Antibody Fv variants against sensory rhodopsin transducer

The target is the bacterial sensory rhodopsin transducer.

Target sequence: MRSLGKKNWIIPDCELPEEGEGVLKGHESVVIVNDGESDAHIDVTVFYTDMPCYNGISWMVKAKSVRCFRLNDERDMCGYKIPLNTQYALKIVSDARVVIQYGRLDNRQTNLAYYTTLGYCEEE

Starting Fv, with each chain numbered sequentially: VH: QVQLVQSGAEVKKPGASVKVSCKGSGYDFAGSFMHWVRQAPGQRLEWIGEIYPAMGDAKYNQKFKGRVTLTVDISASTAYMELSSLRSEDTAVYYCARLSRPYNSGDAIWGQGTLVTVSS VL: DVVMTQSPLSLPVTPGEPASISCRSSQSMEDLVAFVILNWYLQKPGQSPQLLIYGVSNRASGVPDRFSGSGSGTDFTLKISRVEAEDVGVYYCMQRYLGRYTFGQGTKVEIK

The two are predicted to dock like this:
Amino acid sequence: MRSLGKKNWIIPDCELPEEGEGVLKGHESVVIVNDGESDAHIDVTVFYTDMPCYNGISWMVKAKSVRCFRLNDERDMCGYKIPLNTQYALKIVSDARVVIQYGRLDNRQTNLAYYTTLGYCEEE
Amino acid sequence: QVQLVQSGAEVKKPGASVKVSCKGSGYDFAGSFMHWVRQAPGQRLEWIGEIYPAMGDAKYNQKFKGRVTLTVDISASTAYMELSSLRSEDTAVYYCARLSRPYNSGDAIWGQGTLVTVSS
Amino acid sequence: DVVMTQSPLSLPVTPGEPASISCRSSQSMEDLVAFVILNWYLQKPGQSPQLLIYGVSNRASGVPDRFSGSGSGTDFTLKISRVEAEDVGVYYCMQRYLGRYTFGQGTKVEIK
């Protein structure tokens, strides 16, 4: 039976908000599940409206595991810092089948805003 | 400033293993990819693999699958490449390197190379 | 999976003359990534490789402006507008896709 997921993903609507005042810290996350028998090697490209794209981000998710990558964490982003308050999108390409979820917690308002979405995906 | 210093030359017999070290200084070792590249005498450069020290993630050229292991010691700012089951074809100069990232060449640098000779 | 093919493999030059080195990828780099990671390195005799060009056309720090890079799709070129004696060595192109790196075969530039 084939593992679940796809190899090519787009998350079209991303933006890192400025940190708010609350105790729950604002963040964006990409959560990747590898249901397969091989480690997944992943390249991430960041697309901007008015700037060149950036493709220096590589991730790995071991077979039969899950990892959470924080887009506001430079170490998770291979030293890259995504600009705050800037519209961007993610293209995520994997050499193994994966399932990808994006989430954003915006703590700039007292009544926190949080949402998640699965990415758009294709087999290739 | 930014500097990669490798361990010295090694002579090994077929079937043995070798572990080459690479000490980095003058930059954020944990937050930067380290690459390993080799060059057999008179041959092209050949990429072996990369490791991201902060997360310990390693990726390898499939040619070396199962024979190469990349590791780091963050407290010593040192990367290691271990190649097992050596063959005479593995005779080469082994480099550690920081390959450039998009939009930034400032940290691109290569170690001095480590000659590994495999002979019976 | 991406194979990089350089030509020529040997390039004898006369000092003061231009030189051109070609690098071709087995797949279109624009089809694989939005930003092309295509670099050129020079390995002078007895030395480690050094970066000349990154991202197709950007000169690395300290690299003279006689070196220029260009290209798109499958075809990339390194040009030296006026070769100097210090430019001898082996020139390599390199690409990156899915965290994997491949080098071309190298072009040996030497004074004839």
């Amino acid at each position: 039976m084939r593992s679940l997921g796809k190899k090519n993903w787009i998350i079209p609507d991303c933006e890192l908000p400025e940190e708010g005042e609350g105790v729950l810290k604002g963040h964006e996350s990409v959560v990747i599940v590898n249901d397969g028998e091989s480690d997944a090697h992943i390249d991430v490209t960041v697309f901007y409206t008015d700037m060149p794209c950036y493709n220096g981000i590589s991730w790995m998710v071991k077979a039969k595991s899950v990892r959470c990558f924080r887009l506001n964490d430079e170490r998770d982003m291979c030293g890259y810092k995504i600009p705050l308050n800037t519209q961007y999108a993610l293209k995520i390409v994997s050499d193994a089948r994966v399932v990808i979820q994006y989430g954003r917690l915006d703590n700039r308002q007292t009544n926190l805003a949080y949402y998640t979405t699965l990415g758009y995906c294709e087999e290739e | 400033q930014v500097q990669l210093v490798q361990s010295g030359a090694e002579v090994k017999k077929p079937g043995a293993s070798v572990k080459v070290s690479c000490k980095g200084s003058g930059y954020d070792f944990a937050g930067s990819f380290m690459h390993w590249v080799r060059q057999a005498p008179g041959q092209r450069l050949e990429w072996i693999g990369e490791i991201y020290p902060a997360m310990g993630d390693a990726k390898y050229n499939q040619k070396f699958k199962g024979r190469v292991t990349l590791t780091v010691d963050i407290s010593a700012s040192t990367a290691y490449m271990e190649l097992s089951s050596l063959r005479s074809e593995d005779t080469a100069v082994y480099y550690c390197a920081r390959l450039s990232r998009p939009y930034n060449s400032g940290d691109a640098i290569w170690g001095q190379g480590t000659l590994v000779t495999v002979s019976s | 999976d991406v194979v990089m093919t350089q030509s020529p493999l040997s390039l004898p030059v006369t000092p003061g003359e231009p030189a051109s080195i070609s690098c071709r990828s087995s797949q279109s780099m624009e089809d694989l990534v939005a930003f092309v990671i295509l670099n050129w390195y020079l390995q002078k005799p007895g030395q480690s490789p050094q970066l000349l060009i990154y991202g197709v056309s950007n000169r690395a720090s300290g690299v003279p402006d006689r070196f220029s890079g260009s290209g798109s799709g499958t075809d990339f070129t390194l040009k030296i507008s006026r070769v100097e004696a210090e430019d001898v060595g082996v020139y390599y192109c390199m690409q990156r896709y899915l965290g994997r790196y491949t080098f071309g075969q190298g072009t040996k530039v030497e004074i004839k």

All structures and binding effects here are predicted by computation, and none is measured.

1. Heavy D57E changes a CDR-H2 aspartate that lies against target M60 and forms a salt bridge with target R67. The change is predicted to impair binding relative to the starting design. The variant has no reliable pose to read contacts from. Since glutamate keeps the charge, its extra methylene may be what fits poorly.

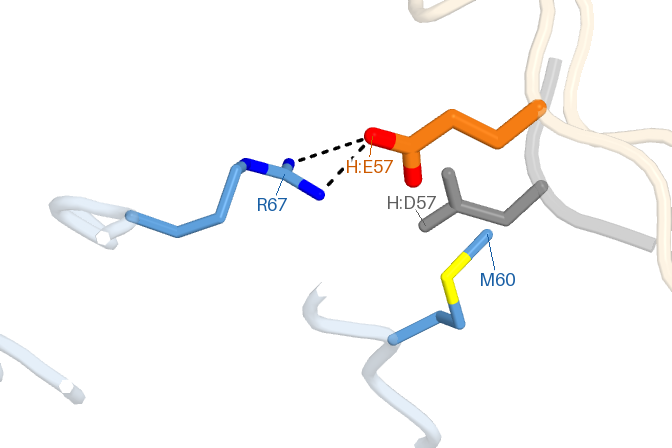
Heavy D57E with target M60 and R67, showing the old side chain in gray, the new one in orange and target residues in blue. The close-ups each come from a single predicted structure, whose polar contacts are dashed; some don't hold up in repeat predictions, and the text doesn't count them.

2. Heavy A54D replaces a CDR-H2 alanine that rests against target R75. For this variant, predicted binding deteriorates sharply. Its placement on the target is uncertain. An acid beside arginine looks attractive, but a site that suits a methyl group may leave a carboxylate too little room to pair up or stay solvated.

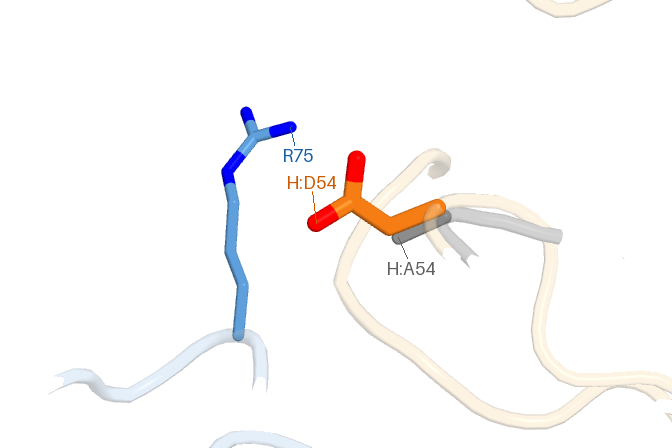
Heavy A54D with target R75.

3. Light V33N changes a CDR-L1 valine that only grazes target N55. The V33N form is expected to grip the target far less tightly. No dependable pose emerges, and so faint an original contact does not explain the loss. The branched valine may help shape the loop.

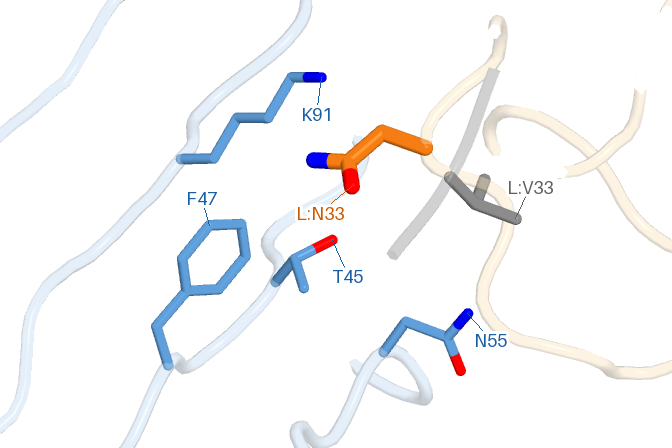
Light V33N, laid onto the earlier design's pose, with target T45, F47, N55 and K91.

4. Heavy M55D replaces the CDR-H2 methionine that lies against target F69. This change is worth a look because it greatly impairs predicted binding. The new contacts cannot be assigned with confidence, but a short, charged side chain is probably a poor substitute for a nonpolar one beside an aromatic ring.

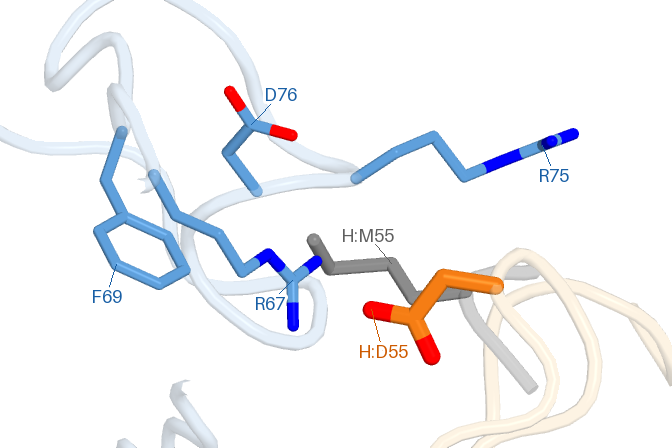
Heavy M55D, laid onto the earlier design's pose, with target R67, F69, R75 and D76.

5. Heavy Y52R changes a CDR-H2 tyrosine that sits against target R75 and C78 and hydrogen-bonds to the backbone of target R75. Computed binding deteriorates greatly, and the pose is unresolved. The likely costs are the loss of a flat packing surface and the arrival of a positive charge beside a target arginine.

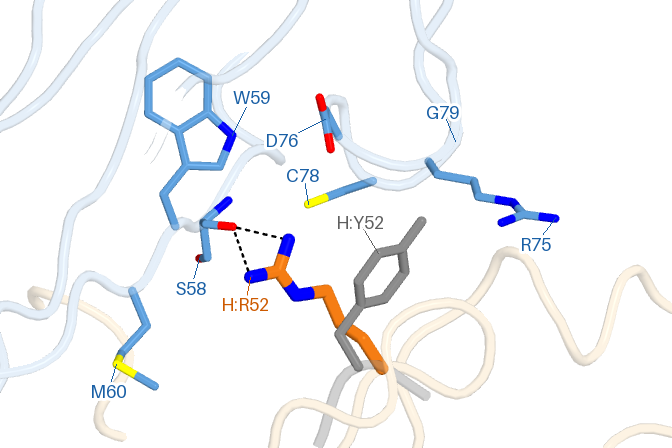
Heavy Y52R with target S58, W59, M60, R75, D76, C78 and G79.

6. Light A34R replaces a CDR-L1 alanine in contact with target F47. The A34R form is predicted to hold the target far less tightly, so the starting design remains the running best. There is no trustworthy pose, though a long, charged side chain plausibly crowds this nonpolar contact.

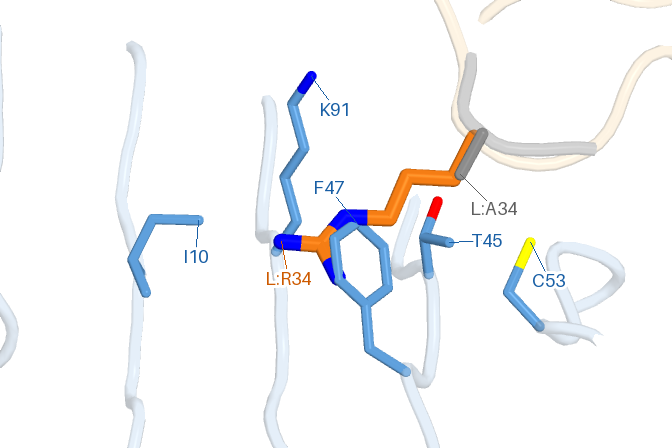
Light A34R, laid onto the earlier design's pose, with target I10, T45, F47, C53 and K91.

7. Heavy M55Y changes the methionine beside target F69. The change greatly improves predicted binding and is carried forward in the running best. Heavy Y55 lies against target R75 and hydrogen-bonds to both the backbone and side chain of target D76. Elsewhere, light G99 loses its backbone hydrogen bond to target D43. The gain probably reflects a better fit around target R75, where a ring can pack against the arginine without adding charge.

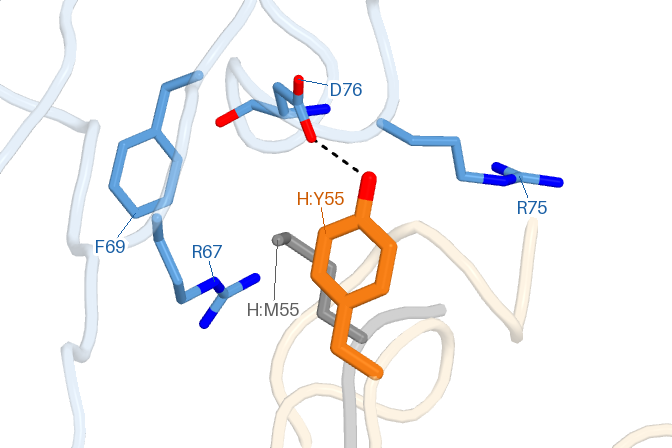
Heavy M55Y with target R67, F69, R75 and D76.

8. Light L98H replaces a CDR-L3 leucine that nestles against target D43, V93 and D95, with its backbone hydrogen-bonded to target D43. For this variant, modelled binding deteriorates sharply, and no pose is secure. Histidine could make the same backbone bond, so the likelier problem is a rigid, polar ring where leucine offers aliphatic packing.

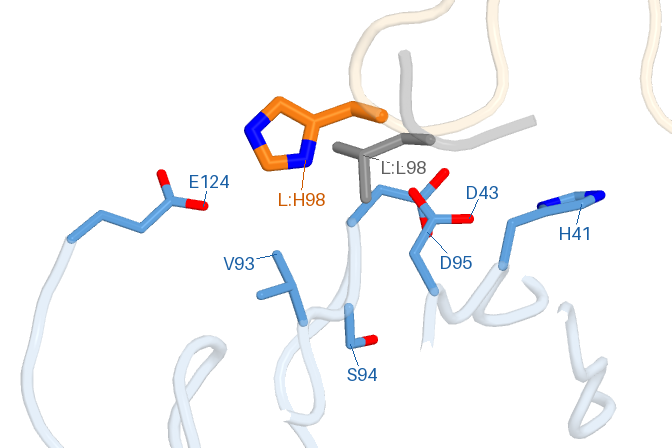
Light L98H with target H41, D43, V93, S94, D95 and E124.

9. Heavy D28T changes the CDR-H1 aspartate that forms a salt bridge with target R75. The D28T form is expected to grip much less tightly than the running best. Its contacts are uncertain, but neutral threonine cannot keep the ion pair, which may contribute to the loss.

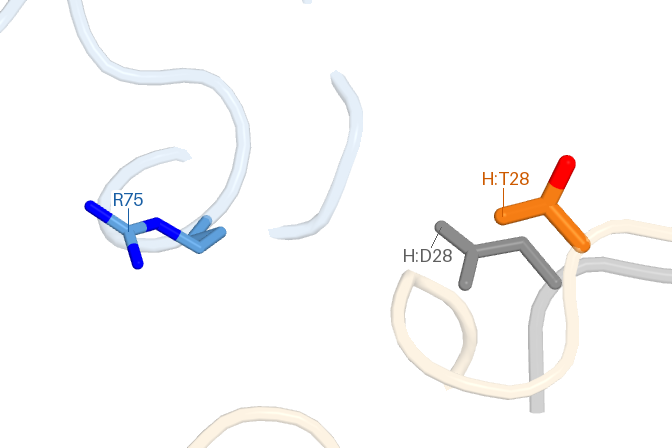
Heavy D28T with target R75.

10. Heavy P102D replaces a CDR-H3 proline that only brushes target N55 and G56. This change merits a look because it improves predicted binding, and it joins heavy M55Y in the running best. Heavy D102 hydrogen-bonds to the backbone of target N55 and lies against target Y54, a contact that heavy Y103 gives up. The benefit may come from a polar bond that proline's side chain cannot make, or from a less constrained loop.

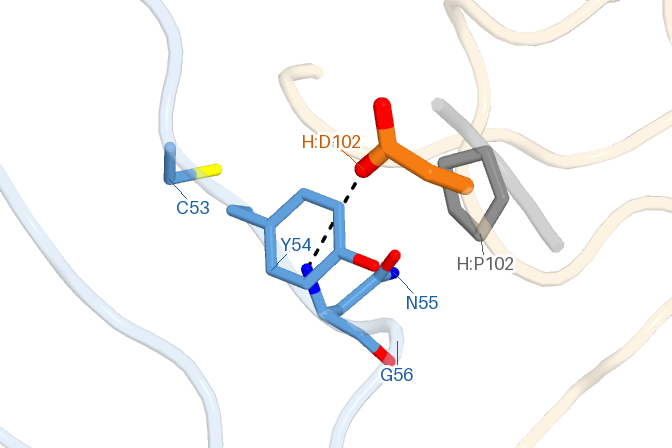
Heavy P102D with target C53, Y54, N55 and G56.

11. Heavy R101P changes a CDR-H3 arginine that rests on target G56 and hydrogen-bonds to that residue's backbone and to target S58. Binding is predicted to deteriorate. The proline makes no consistent target contact. Heavy D102 loses its contacts with target Y54 and N55, and light R96 loses its bond to the target N55 backbone. New contacts join heavy Y103 to target Y80, light V33 to target K91 and light A34 to target V93. These apparently cannot make up for arginine's reach and hydrogen-bond donors.

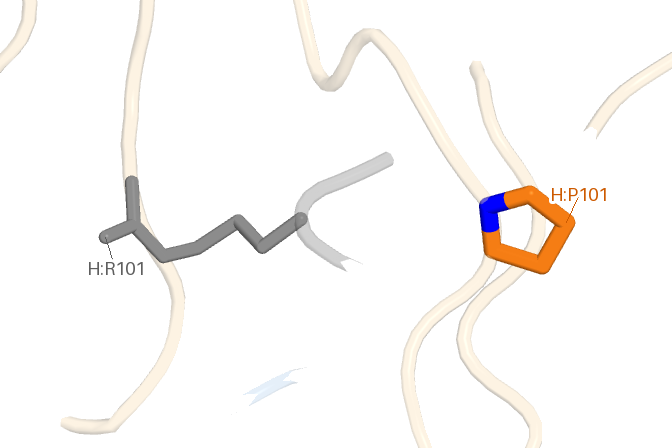
Heavy R101P, with the old binder laid onto the new pose and no target residue close enough to draw.

12. Heavy Y55V replaces the tyrosine that now lies against target R75 and D76 and hydrogen-bonds to the latter. The Y55V form is predicted to grip about as tightly, and the running best keeps tyrosine. Valine retains only the packing against target R75. Heavy Y52 trades its target R75 backbone bond and C78 contact for a bond to target E74 and contact with target G79. Heavy Y103 gains contact with target N55, while heavy D28 loses its salt bridge. Packing against target R75 may therefore matter more at heavy position 55 than the hydrogen bonds do, although the rearrangements could be compensating.

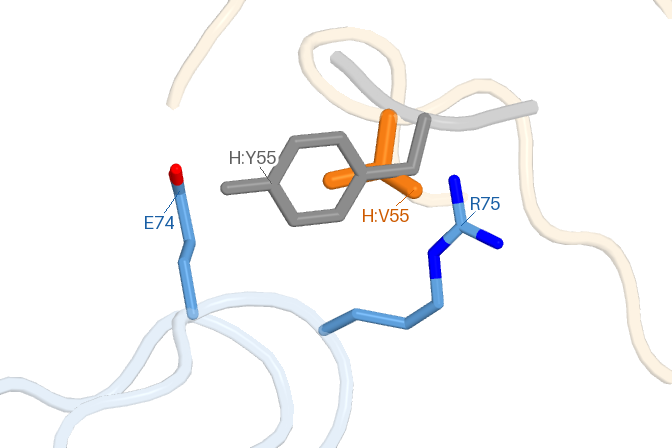
Heavy Y55V with target E74 and R75, the old binder laid onto the new pose.

13. Light F35D changes a CDR-L1 phenylalanine that touches target C53 and hydrogen-bonds through its backbone to target N55. The change improves computed binding and is added to the running best. Light D35 lies against target N55 and hydrogen-bonds to target T45 and N55. Heavy K59 gains a salt bridge with target D95, and heavy D102 shifts its packing from target Y54 to target N55 and G56. Both heavy D102 and light R96 lose their bonds to the target N55 backbone. A small acceptor probably suits the nearby hydroxyl and amide better than a phenyl ring does, and the new salt bridge may help.

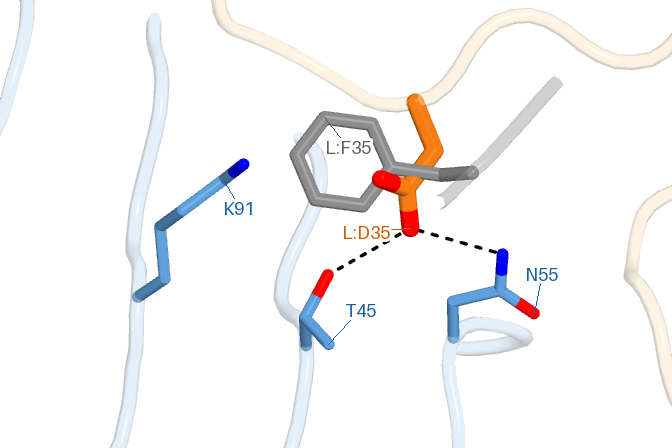
Light F35D with target T45, N55 and K91, the old binder laid onto the new pose.

14. Heavy Y55W replaces the tyrosine that sits against target R75 and D76 and hydrogen-bonds to the latter. For this variant, predicted binding deteriorates greatly. Tryptophan touches target W59, R67, F69 and D76, but loses the hydrogen bonds and the contact with target R75. The salt bridge from heavy K59 to target D95 also disappears. The larger ring seems to settle away from the arginine that tyrosine and valine both engage.

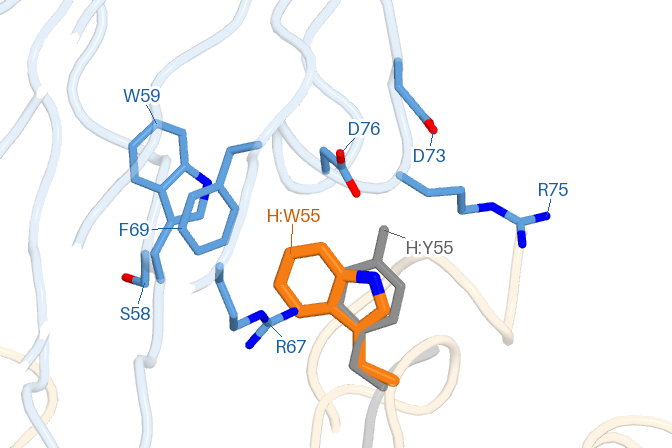
Heavy Y55W with target S58, W59, R67, F69, D73, R75 and D76.

15. Heavy A30D changes a CDR-H1 alanine that just reaches target R75. The A30D form is expected to grip about as tightly as the running best and is not carried forward. Heavy D30 does form a salt bridge with target R75. That arginine already has heavy D28 as a partner, so another acid may only repay its own desolvation cost.

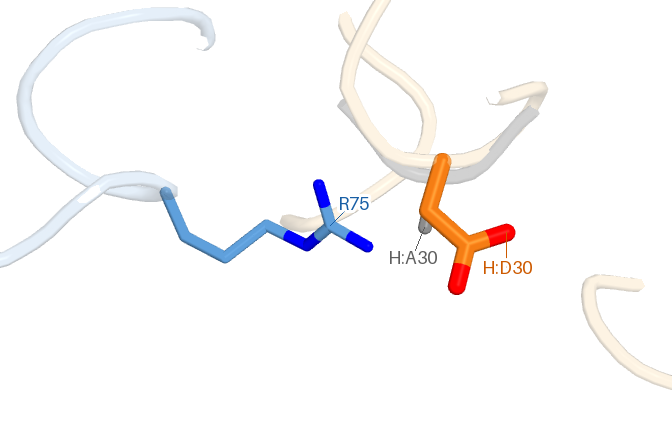
Heavy A30D with target R75.

16. Heavy R101N replaces the arginine that hydrogen-bonds to target S58 and the backbone of target G56. The change impairs predicted binding, so the running best stands. Asparagine only skims target N55 and G56, and heavy K59 exchanges its salt bridge with target D95 for a hydrogen bond to target S58. Like proline, asparagine is probably too short to reproduce arginine's bonds.

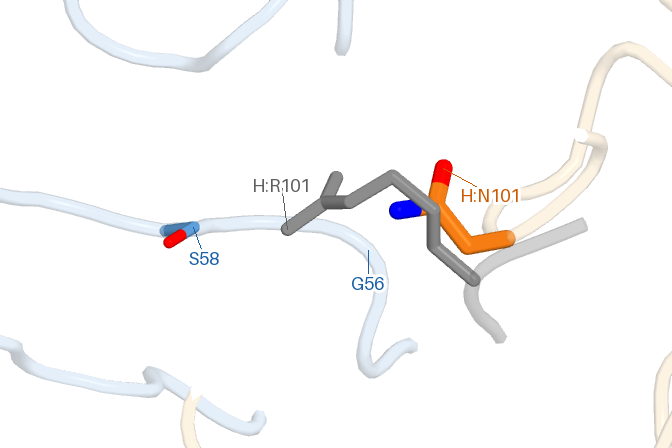
Heavy R101N with target G56 and S58.

The best design overall is variant 13, which carries heavy M55Y/P102D and light F35D. It is predicted to bind far better than the starting design, and its interface is modelled with confidence.

Final Fv: VH: QVQLVQSGAEVKKPGASVKVSCKGSGYDFAGSFMHWVRQAPGQRLEWIGEIYPAYGDAKYNQKFKGRVTLTVDISASTAYMELSSLRSEDTAVYYCARLSRDYNSGDAIWGQGTLVTVSS VL: DVVMTQSPLSLPVTPGEPASISCRSSQSMEDLVADVILNWYLQKPGQSPQLLIYGVSNRASGVPDRFSGSGSGTDFTLKISRVEAEDVGVYYCMQRYLGRYTFGQGTKVEIK

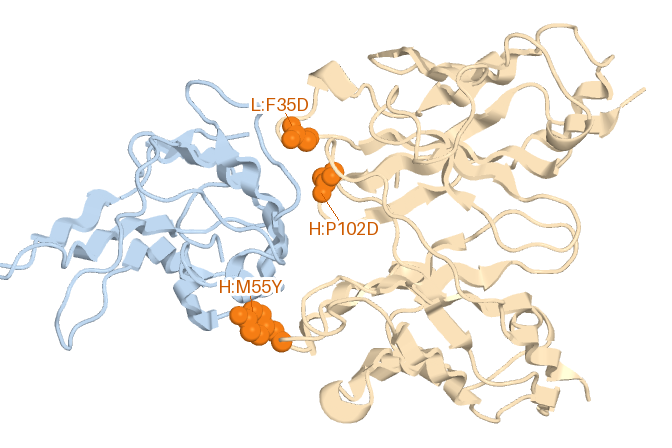
The whole final complex, with the target in pale blue, the binder in pale orange and the side chains that differ from the start as orange spheres.

Around target R75, the predictions favor an acid at heavy 28, tyrosine at heavy 52 and a small alanine at heavy 54. Heavy 55 does best with an uncharged side chain that packs against that arginine: tyrosine and valine fare similarly, while aspartate and tryptophan fare badly. Extra acids nearby bring no predicted gain at heavy 30 and a large loss at heavy 54. Beside target R67, aspartate is preferred to glutamate at heavy 57.

Along target Y54 to S58, the predictions favor polar side chains of suitable length: a long arginine at heavy 101 and short aspartates at heavy 102 and light 35. In the final model, salt bridges from light R96 to target D43 and from heavy K59 to target D95 also support the interface. Nonpolar residues are favored at light 33, 34 and 98, the last two lying against target V93. The changes to avoid, on these predictions, are polar or charged replacements at those light positions, arginine at heavy 52 and a shorter side chain at heavy 101.